Student: The target is an HTH cro/C1-type domain-containing protein, and our nanobody covers a surface of helices and loops where hydrophobic and charged side chains mix.

Target sequence: MQNGRMHNRIALFRNDRNVSRRELAEAVGVNPQTIGYLERGDYNPSLELGLKIAAYFDVPVDLIFSLAPFPSLTDALRRAGDA

Starting nanobody: EVQLVESGGGLVQPGRSLTLSCAASGFTIKINLLGWYRQAPGKQRELVAAIILFVTKYADSVKGRFTISRDNAKNSIYLQMNSLRPEDTALYYCAIADPEVLETGSEDTMNYWGQGTQVTVSS

The two are predicted to dock like this:
């Protein structure tokens, strides 16, 4: 059984930008614990919260949240090698 | 218009180092699959190194010797090539994929290609 339907890359983008959960939480107006729950997929964010998170990272929302599973970055890199 | 321009190639002796650069114009690198490929005469083009965000992949023949990196502020991709060998002689291309590789994973891998820069390693 999956936790929630929505998939996300919050941890990926946060780590790429060296941003703590506390920093992101303060920027989007939630507790740091809420960021942790979102990253694990324990909650689906509201549309507003999802848009605030996407805006924080300056990415289109569909690159960081999706109803379908994201392809793994390792698989994308493997396919680059098969090109 | 999107352009990728490689530089830094040349003729070097075995054991030496080169740094290849790829400057992108016509769009801004943000969340792209970025790669360096090479093609020696008579051989198929092969992936040398790829990077997306902080995750990397290297050809086995270059692991430990080559390092791919990106600098989004300079809109550029780099390949540091250490301990060069004659078998590294090839035309080196940079390539960039649009972000939809993150969404589907099944599209053509690279959308934009540079013209290439020649690396010749000769004893």
């Amino acid at each position: 059984m999956q936790n929630g339907r929505m998939h996300n890359r919050i941890a990926l983008f946060r780590n790429d930008r060296n941003v703590s959960r506390r920093e992101l939480a303060e920027a989007v107006g939630v507790n740091p614990q809420t960021i942790g729950y979102l990253e694990r997929g324990d909650y689906n964010p509201s549309l507003e919260l999802g848009l605030k998170i996407a805006a924080y990272f300056d990415v289109p929302v569909d690159l960081i949240f999706s109803l379908a599973p994201f392809p793994s970055l390792t698989d994308a890199l493997r396919r680059a090698g098969d090109a | 218009e999107v352009q990728l321009v490689e530089s830094g190639g040349g003729l070097v002796q075995p054991g030496r180092s080169l740094t290849l650069s790829c400057a992108a114009s016509g769009f801004t690198i943000k969340i792209n699959l970025l790669g360096w490929y090479r093609q020696a005469p008579g051989k198929q083009r092969e992936l040398v190194a790829a990077i997306i965000l902080f995750v990397t992949k290297y050809a086995d023949s270059v692991k430990g010797r080559f390092t791919i990196s990106r600098d989004n502020a300079k809109n550029s991709i780099y390949l540091q090539m250490n301990s060069l060998r004659p078998e590294d002689t090839a035309l080196y291309y940079c390539a960039i994929a649009d972000p939809e590789v993150l969404e589907t994973g099944s599209e053509d891998t690279m959308n934009y290609w540079g013209q290439g820069t020649q690396v010749t390693v000769s004893s």

Tutor: Every structure and binding outcome here is computed rather than measured. Numbering runs sequentially along each chain, without an antibody scheme. Each trial mutates the best binder so far, the parent, and is compared with it.

Student: In CDR1, I31 touches target F13, V59 and L63; in CDR2, K57 touches target L77 and R78; in CDR3, T109 touches target A80. Is I31→R/K57→S/T109→M neutral for binding?

Tutor: Yes, it is predicted neutral, so the parent stays. R31 forms a salt bridge with target D62, S57 keeps L77 and M109 meets R79. Binder K30 loses its bridge to target D58, so gains and losses may cancel.

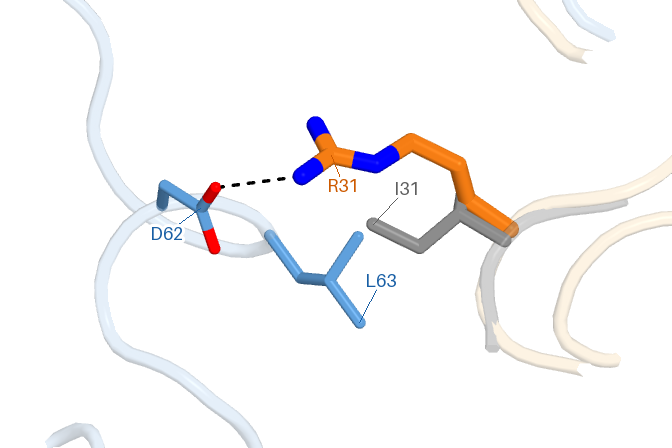
I31→R near target D62 and L63, with the old side chain gray, the new one orange and target residues blue. Each close-up shows one of several predicted models, with close polar atoms joined by dashes; the text follows the consensus of the predictions, so the two can differ.

Student: CDR1's L33 grazes target A76, L77 and A80, while CDR3's E103 sits near the like-charged target D62. What would you anticipate from L33→D/E103→R/T109→N?

Tutor: A large predicted decline, with no reliable pose. Putting a charge at 33 beside a hydrophobic helix face may be costly, but no mutation is isolated.

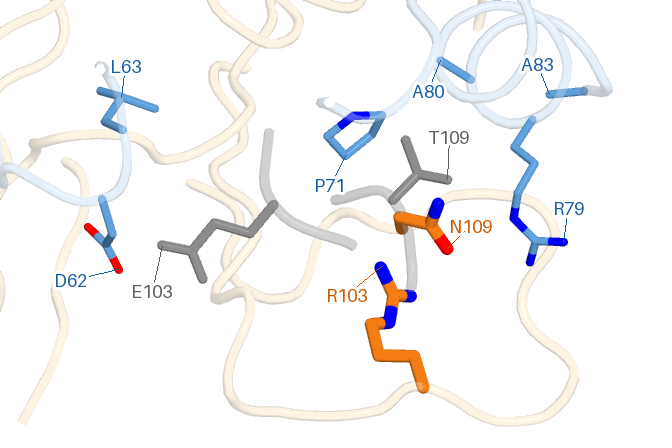
T109→N/E103→R with target D62, L63, R79 and A80.

Student: CDR2's A50 only brushes target L77. Does A50→D favor binding or disfavor it?

Tutor: The prediction disfavors it, and no dependable pose emerges. Aspartate probably gives up water near that leucine without finding a polar partner.

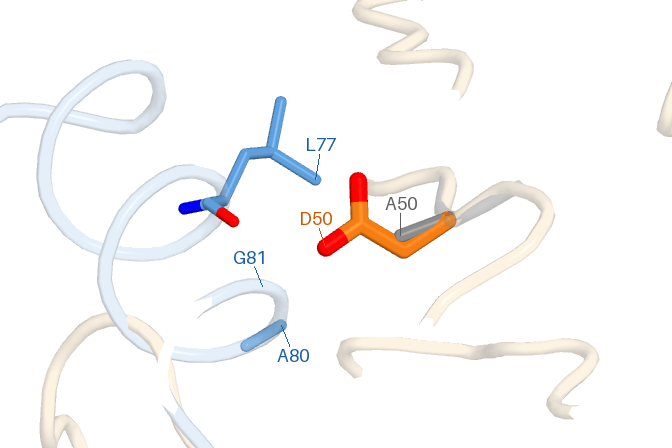
A50→D laid onto the parent's pose, with target L77, A80 and G81.

Student: CDR3's L102 makes a backbone hydrogen bond to target R9, and I31 lies on its hydrophobic patch. Is I31→T/L102→A neutral?

Tutor: Yes, as modelled. T31 keeps only target L63 and A102 skims R79, suggesting that neither larger side chain is essential in this parent.

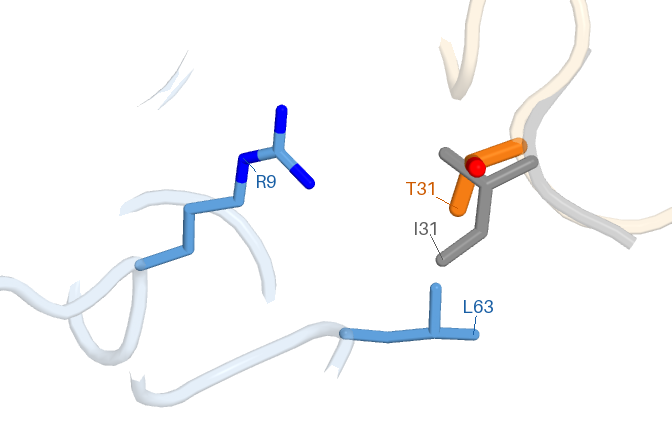
I31→T with target R9 and L63.

Student: CDR2's L53 rests on target L12, F13 and D16, and CDR3's G105 has a backbone bond to target R79. What should L53→V/E103→A/G105→A do?

Tutor: Essentially nothing to predicted binding. V53 keeps target L12 and D16, and both alanines make only glancing contact. Relieving repulsion from target D62 may offset the losses.

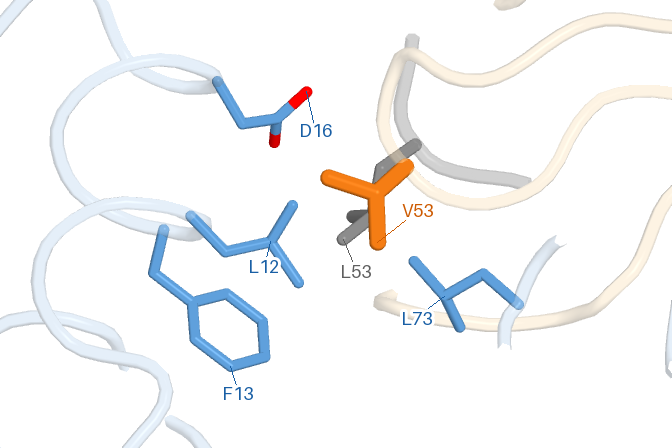
L53→V with target L12, F13, D16 and L73.

Student: In CDR2, I52 contacts target L73 and L77, and F54 contacts target L12 and D16. Does I52→V/F54→V/L102→Y help or hinder?

Tutor: It is predicted to help, and becomes the parent. V52 keeps both leucines, V54 meets target N15 and D16, and Y102 touches target A76 with a backbone bond to R79. Binder E103 gains a salt bridge to target R9. The loops may settle better, though no single mutation can take the credit.

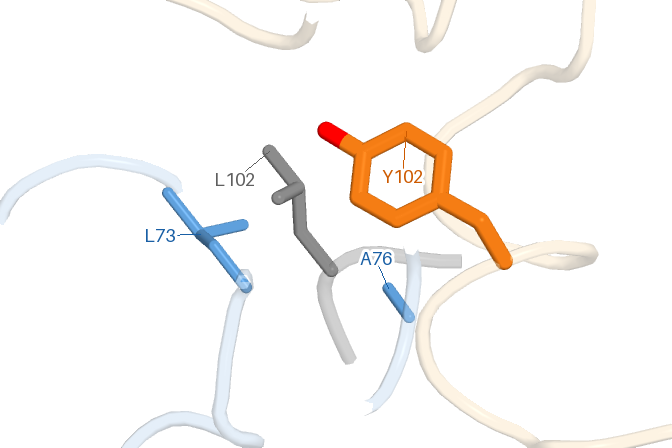
L102→Y with target L73 and A76.

Student: Besides that bridge, E103 now touches target P71, while CDR3's E107 has no lasting contact. Is E103→R/E107→V neutral?

Tutor: No, it is computed to be beneficial and is carried forward. R103 pairs with target D62 and lies against L63, while V107 covers target A80. Charge matching and added hydrophobic contact could both contribute.

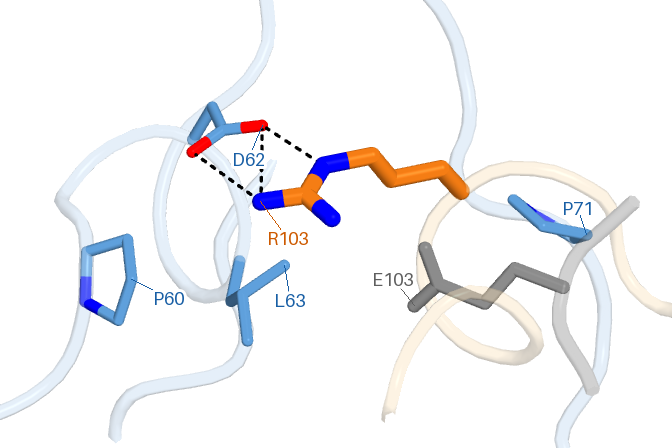
E103→R with target P60, D62, L63 and P71.

Student: Y102 now contacts target R9, L63 and L73, K57 bonds to target R78's backbone, and G105 still bonds to R79. What do you expect from K57→Y/Y102→I/G105→L?

Tutor: A decline in predicted binding. L105 adds target P71, but I102 retains only L73, and Y57 loses the bond to R78. Those losses probably outweigh the new packing.

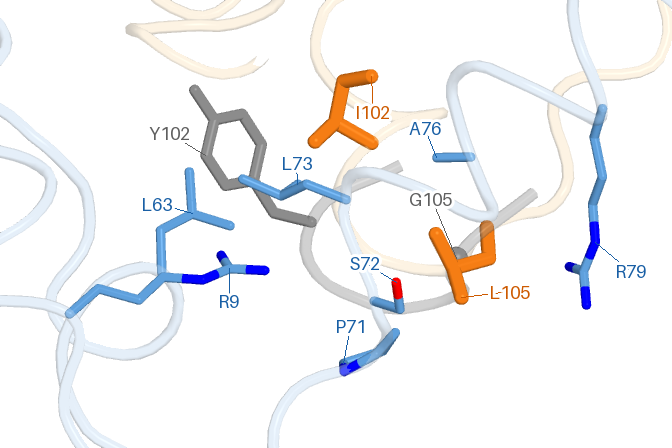
Y102→I/G105→L with target R9, L63, P71, L73 and R79.

Student: Does L53→G/R103→L favor binding, given L53's place on target L12, F13 and D16, and R103's bridge to D62?

Tutor: It is strongly disfavored in the prediction, leaving no trustworthy pose. Glycine removes the packing side chain and leucine removes the charge; either could be responsible.

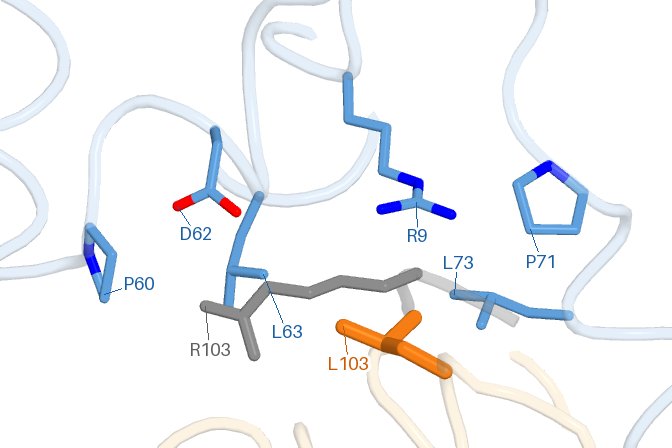
R103→L laid onto the parent's pose, with target R9, D62 and L63.

Student: V52 sits against target L73 and L77. Is V52→W neutral?

Tutor: No, modelled binding is far worse. W52 reaches target R9, L12 and L73 but leaves L77, and binder V55 loses target T74 and L77. The bulky ring seems to push CDR2 off that helix.

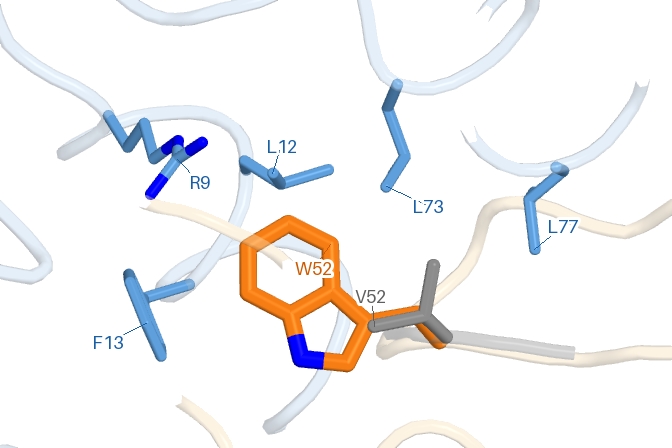
V52→W with target R9, L12, L73 and L77.

Student: L33 now leans on target L77, and R103 pairs with target D62. What would follow from L33→K/R103→K?

Tutor: A steep predicted drop, without a credible pose. Lysine preserves the charge at 103, so suspicion falls more on charging position 33, though this pair cannot prove it.

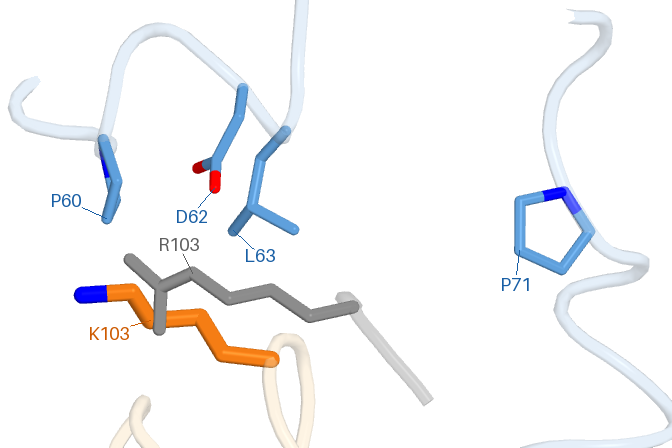
R103→K with target P60, D62, L63 and P71.

Student: Does L53→W, on the target's L12, F13 and D16 patch, favor binding or disfavor it?

Tutor: It is predicted to disfavor it heavily. There is no reliable pose to inspect, but tryptophan may be too large for a site that accepts leucine or valine.

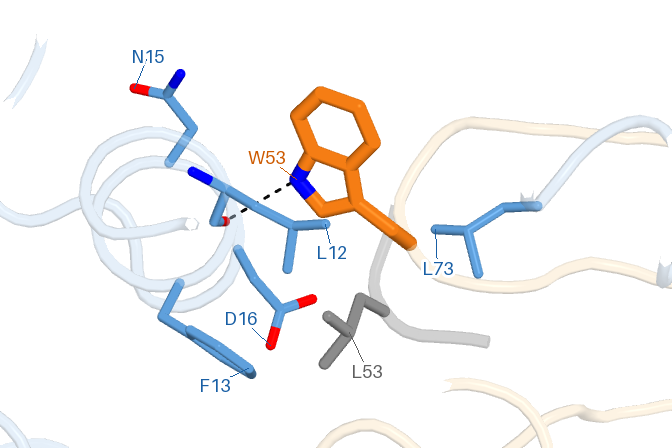
L53→W with target L12, F13, N15 and D16.

Student: CDR3's S106 lightly touches target A76 and R79, and R103 holds its bridge. Is R103→N/S106→F neutral?

Tutor: No, the computed effect is detrimental. N103 hydrogen-bonds to target R9, and F106 finds no stable partner. Losing the bridge to target D62 is a plausible cause.

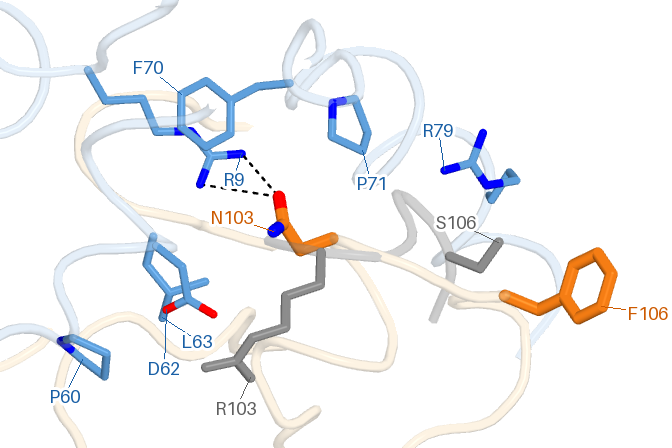
R103→N/S106→F with target R9, D62, L63 and R79.

Student: What would you anticipate from Y102→I/G105→L/V107→P, where the parent's CDR3 contacts target R9, L63, L73, R79 and A80?

Tutor: Much weaker predicted binding, with no convincing pose. Replacing glycine and adding proline may restrict the loop's shape, and the first two mutations already appear in another weaker variant.

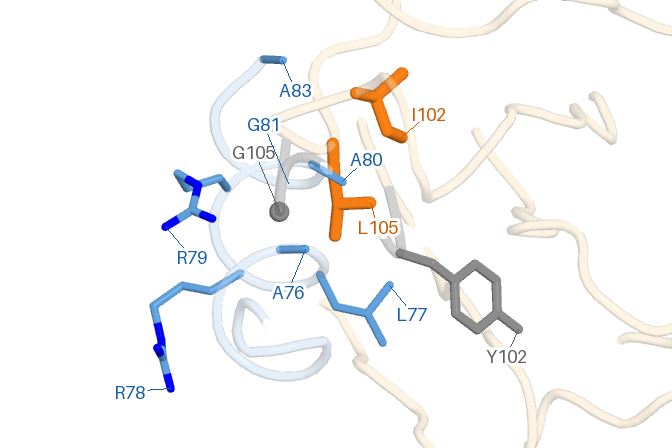
Y102→I/G105→L laid onto the parent's pose, with target A76, R79 and A80.

Student: CDR3's V101 touches target L73, while S106 makes little contact. Does V101→M/S106→W help or hinder?

Tutor: It greatly hinders modelled binding. M101 shifts to target A76 and W106 lies on R79, while binder K30, V55 and K57 lose contacts. The added bulk may shift the whole binder.

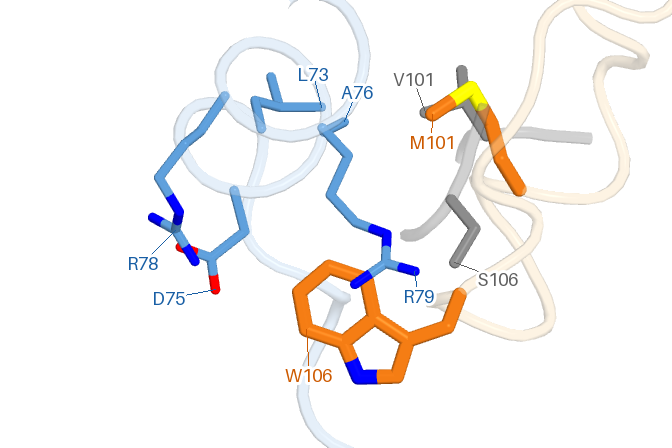
V101→M/S106→W with target L73, A76 and R79.

Student: L33 touches target L77, and CDR2's V55 touches target L73, T74 and L77. Is L33→Y/V55→I neutral?

Tutor: No, it is predicted to be very detrimental. Y33 and I55 keep those contacts except target T74, which hardly explains so large a drop.

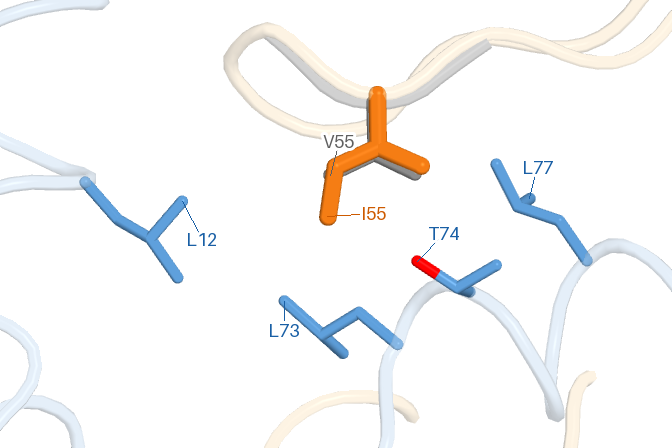
V55→I with target L12, L73, T74 and L77.

Student: Y102 lies against target R9, L63 and L73, with a backbone bond to R9. What should Y102→L do?

Tutor: Improve predicted binding, so it becomes the parent. The restored leucine keeps the bond and the packing on target R9 and L63. Binder I31 regains target F13, and framework Y37 bonds to target A80's backbone. A smaller side chain may let the neighbors seat better.

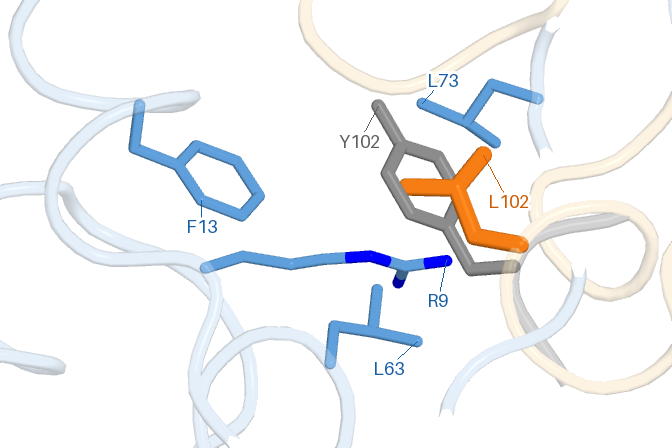
Y102→L with target R9, F13, L63 and L73.

Student: V54 contacts target N15 and D16, while V55 and K57 cover target L73, L77 and R78. Does V54→Y/V55→L/K57→Y favor binding or disfavor it?

Tutor: Neither, the prediction suggests. Y54 adds target L12 and a backbone bond to D16, L55 trades target L77 for L12, and Y57 keeps its partners. The contacts seem rearranged without net benefit.

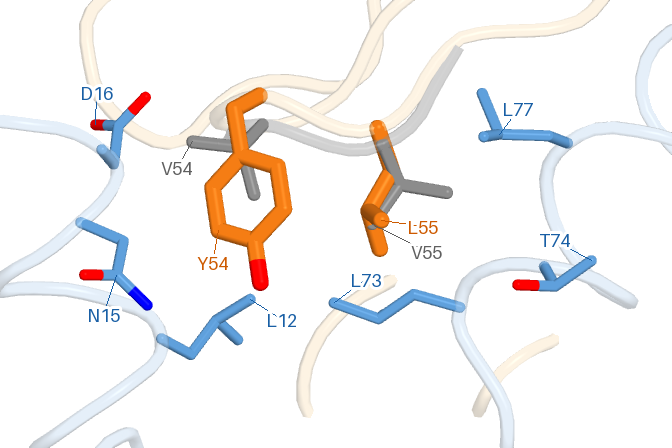
V54→Y/V55→L with target L12, N15, D16, L73 and L77.

Student: CDR1's K30 bridges to target D58 but also lies near the positive target R17. Is K30→S/V54→G neutral?

Tutor: Yes, as computed. S30 only grazes target D16 and R17, and G54 makes a backbone bond to D16. Losing attraction and repulsion together may even out.

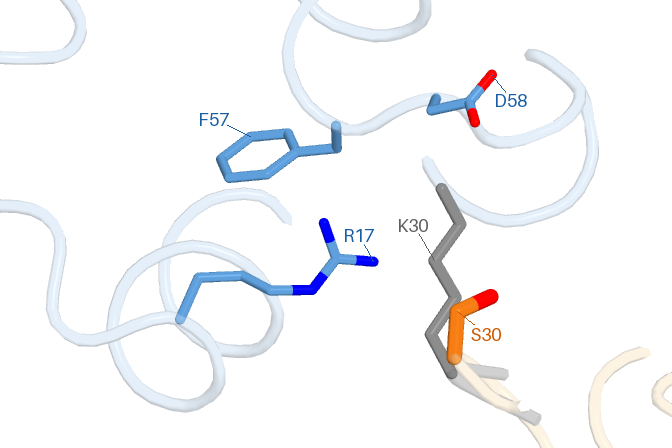
K30→S with target R17, F57 and D58.

Student: Which design is best overall?

Tutor: The one carrying I52→V/F54→V/E103→R/E107→V, with leucine back at 102. It is predicted to bind far better than the start, with moderate confidence in its interface.

Its sequence: EVQLVESGGGLVQPGRSLTLSCAASGFTIKINLLGWYRQAPGKQRELVAAIVLVVTKYADSVKGRFTISRDNAKNSIYLQMNSLRPEDTALYYCAIADPEVLRTGSVDTMNYWGQGTQVTVSS

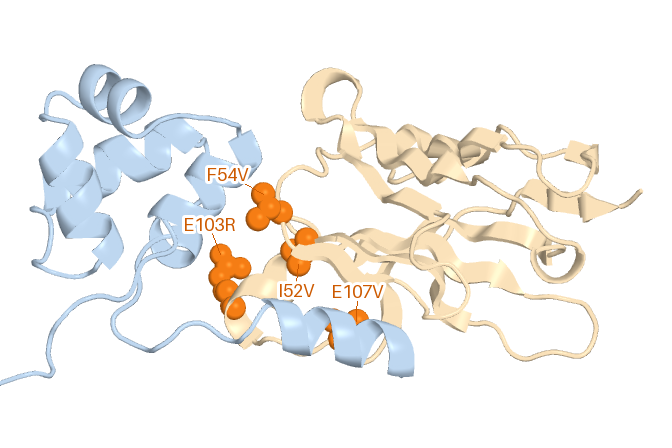
The final complex, with the target pale blue, the binder pale orange and side chains that differ from the start as orange spheres.

Student: So what does this target want from a binder?

Tutor: The predictions favor modest aliphatic side chains at the center: binder L33, V52 and V55 on the target helix bearing L73 and L77, and binder L53 on target L12 and F13. In CDR3 they favor leucine at 102 against target R9 and L63, and arginine at 103 facing target D62 together with valine at 107 over A80. Framework Y37 and R70 add polar links to target A80 and D16. Binder positions 30, 31, 54 and 57 appear more tolerant.

They argue against tryptophan at 52 or 53 and aspartate at 50. Less certainly, because those mutations come in groups, they also discourage charge or an aromatic ring at 33, glycine at 53, and extra bulk or proline across 105 to 107.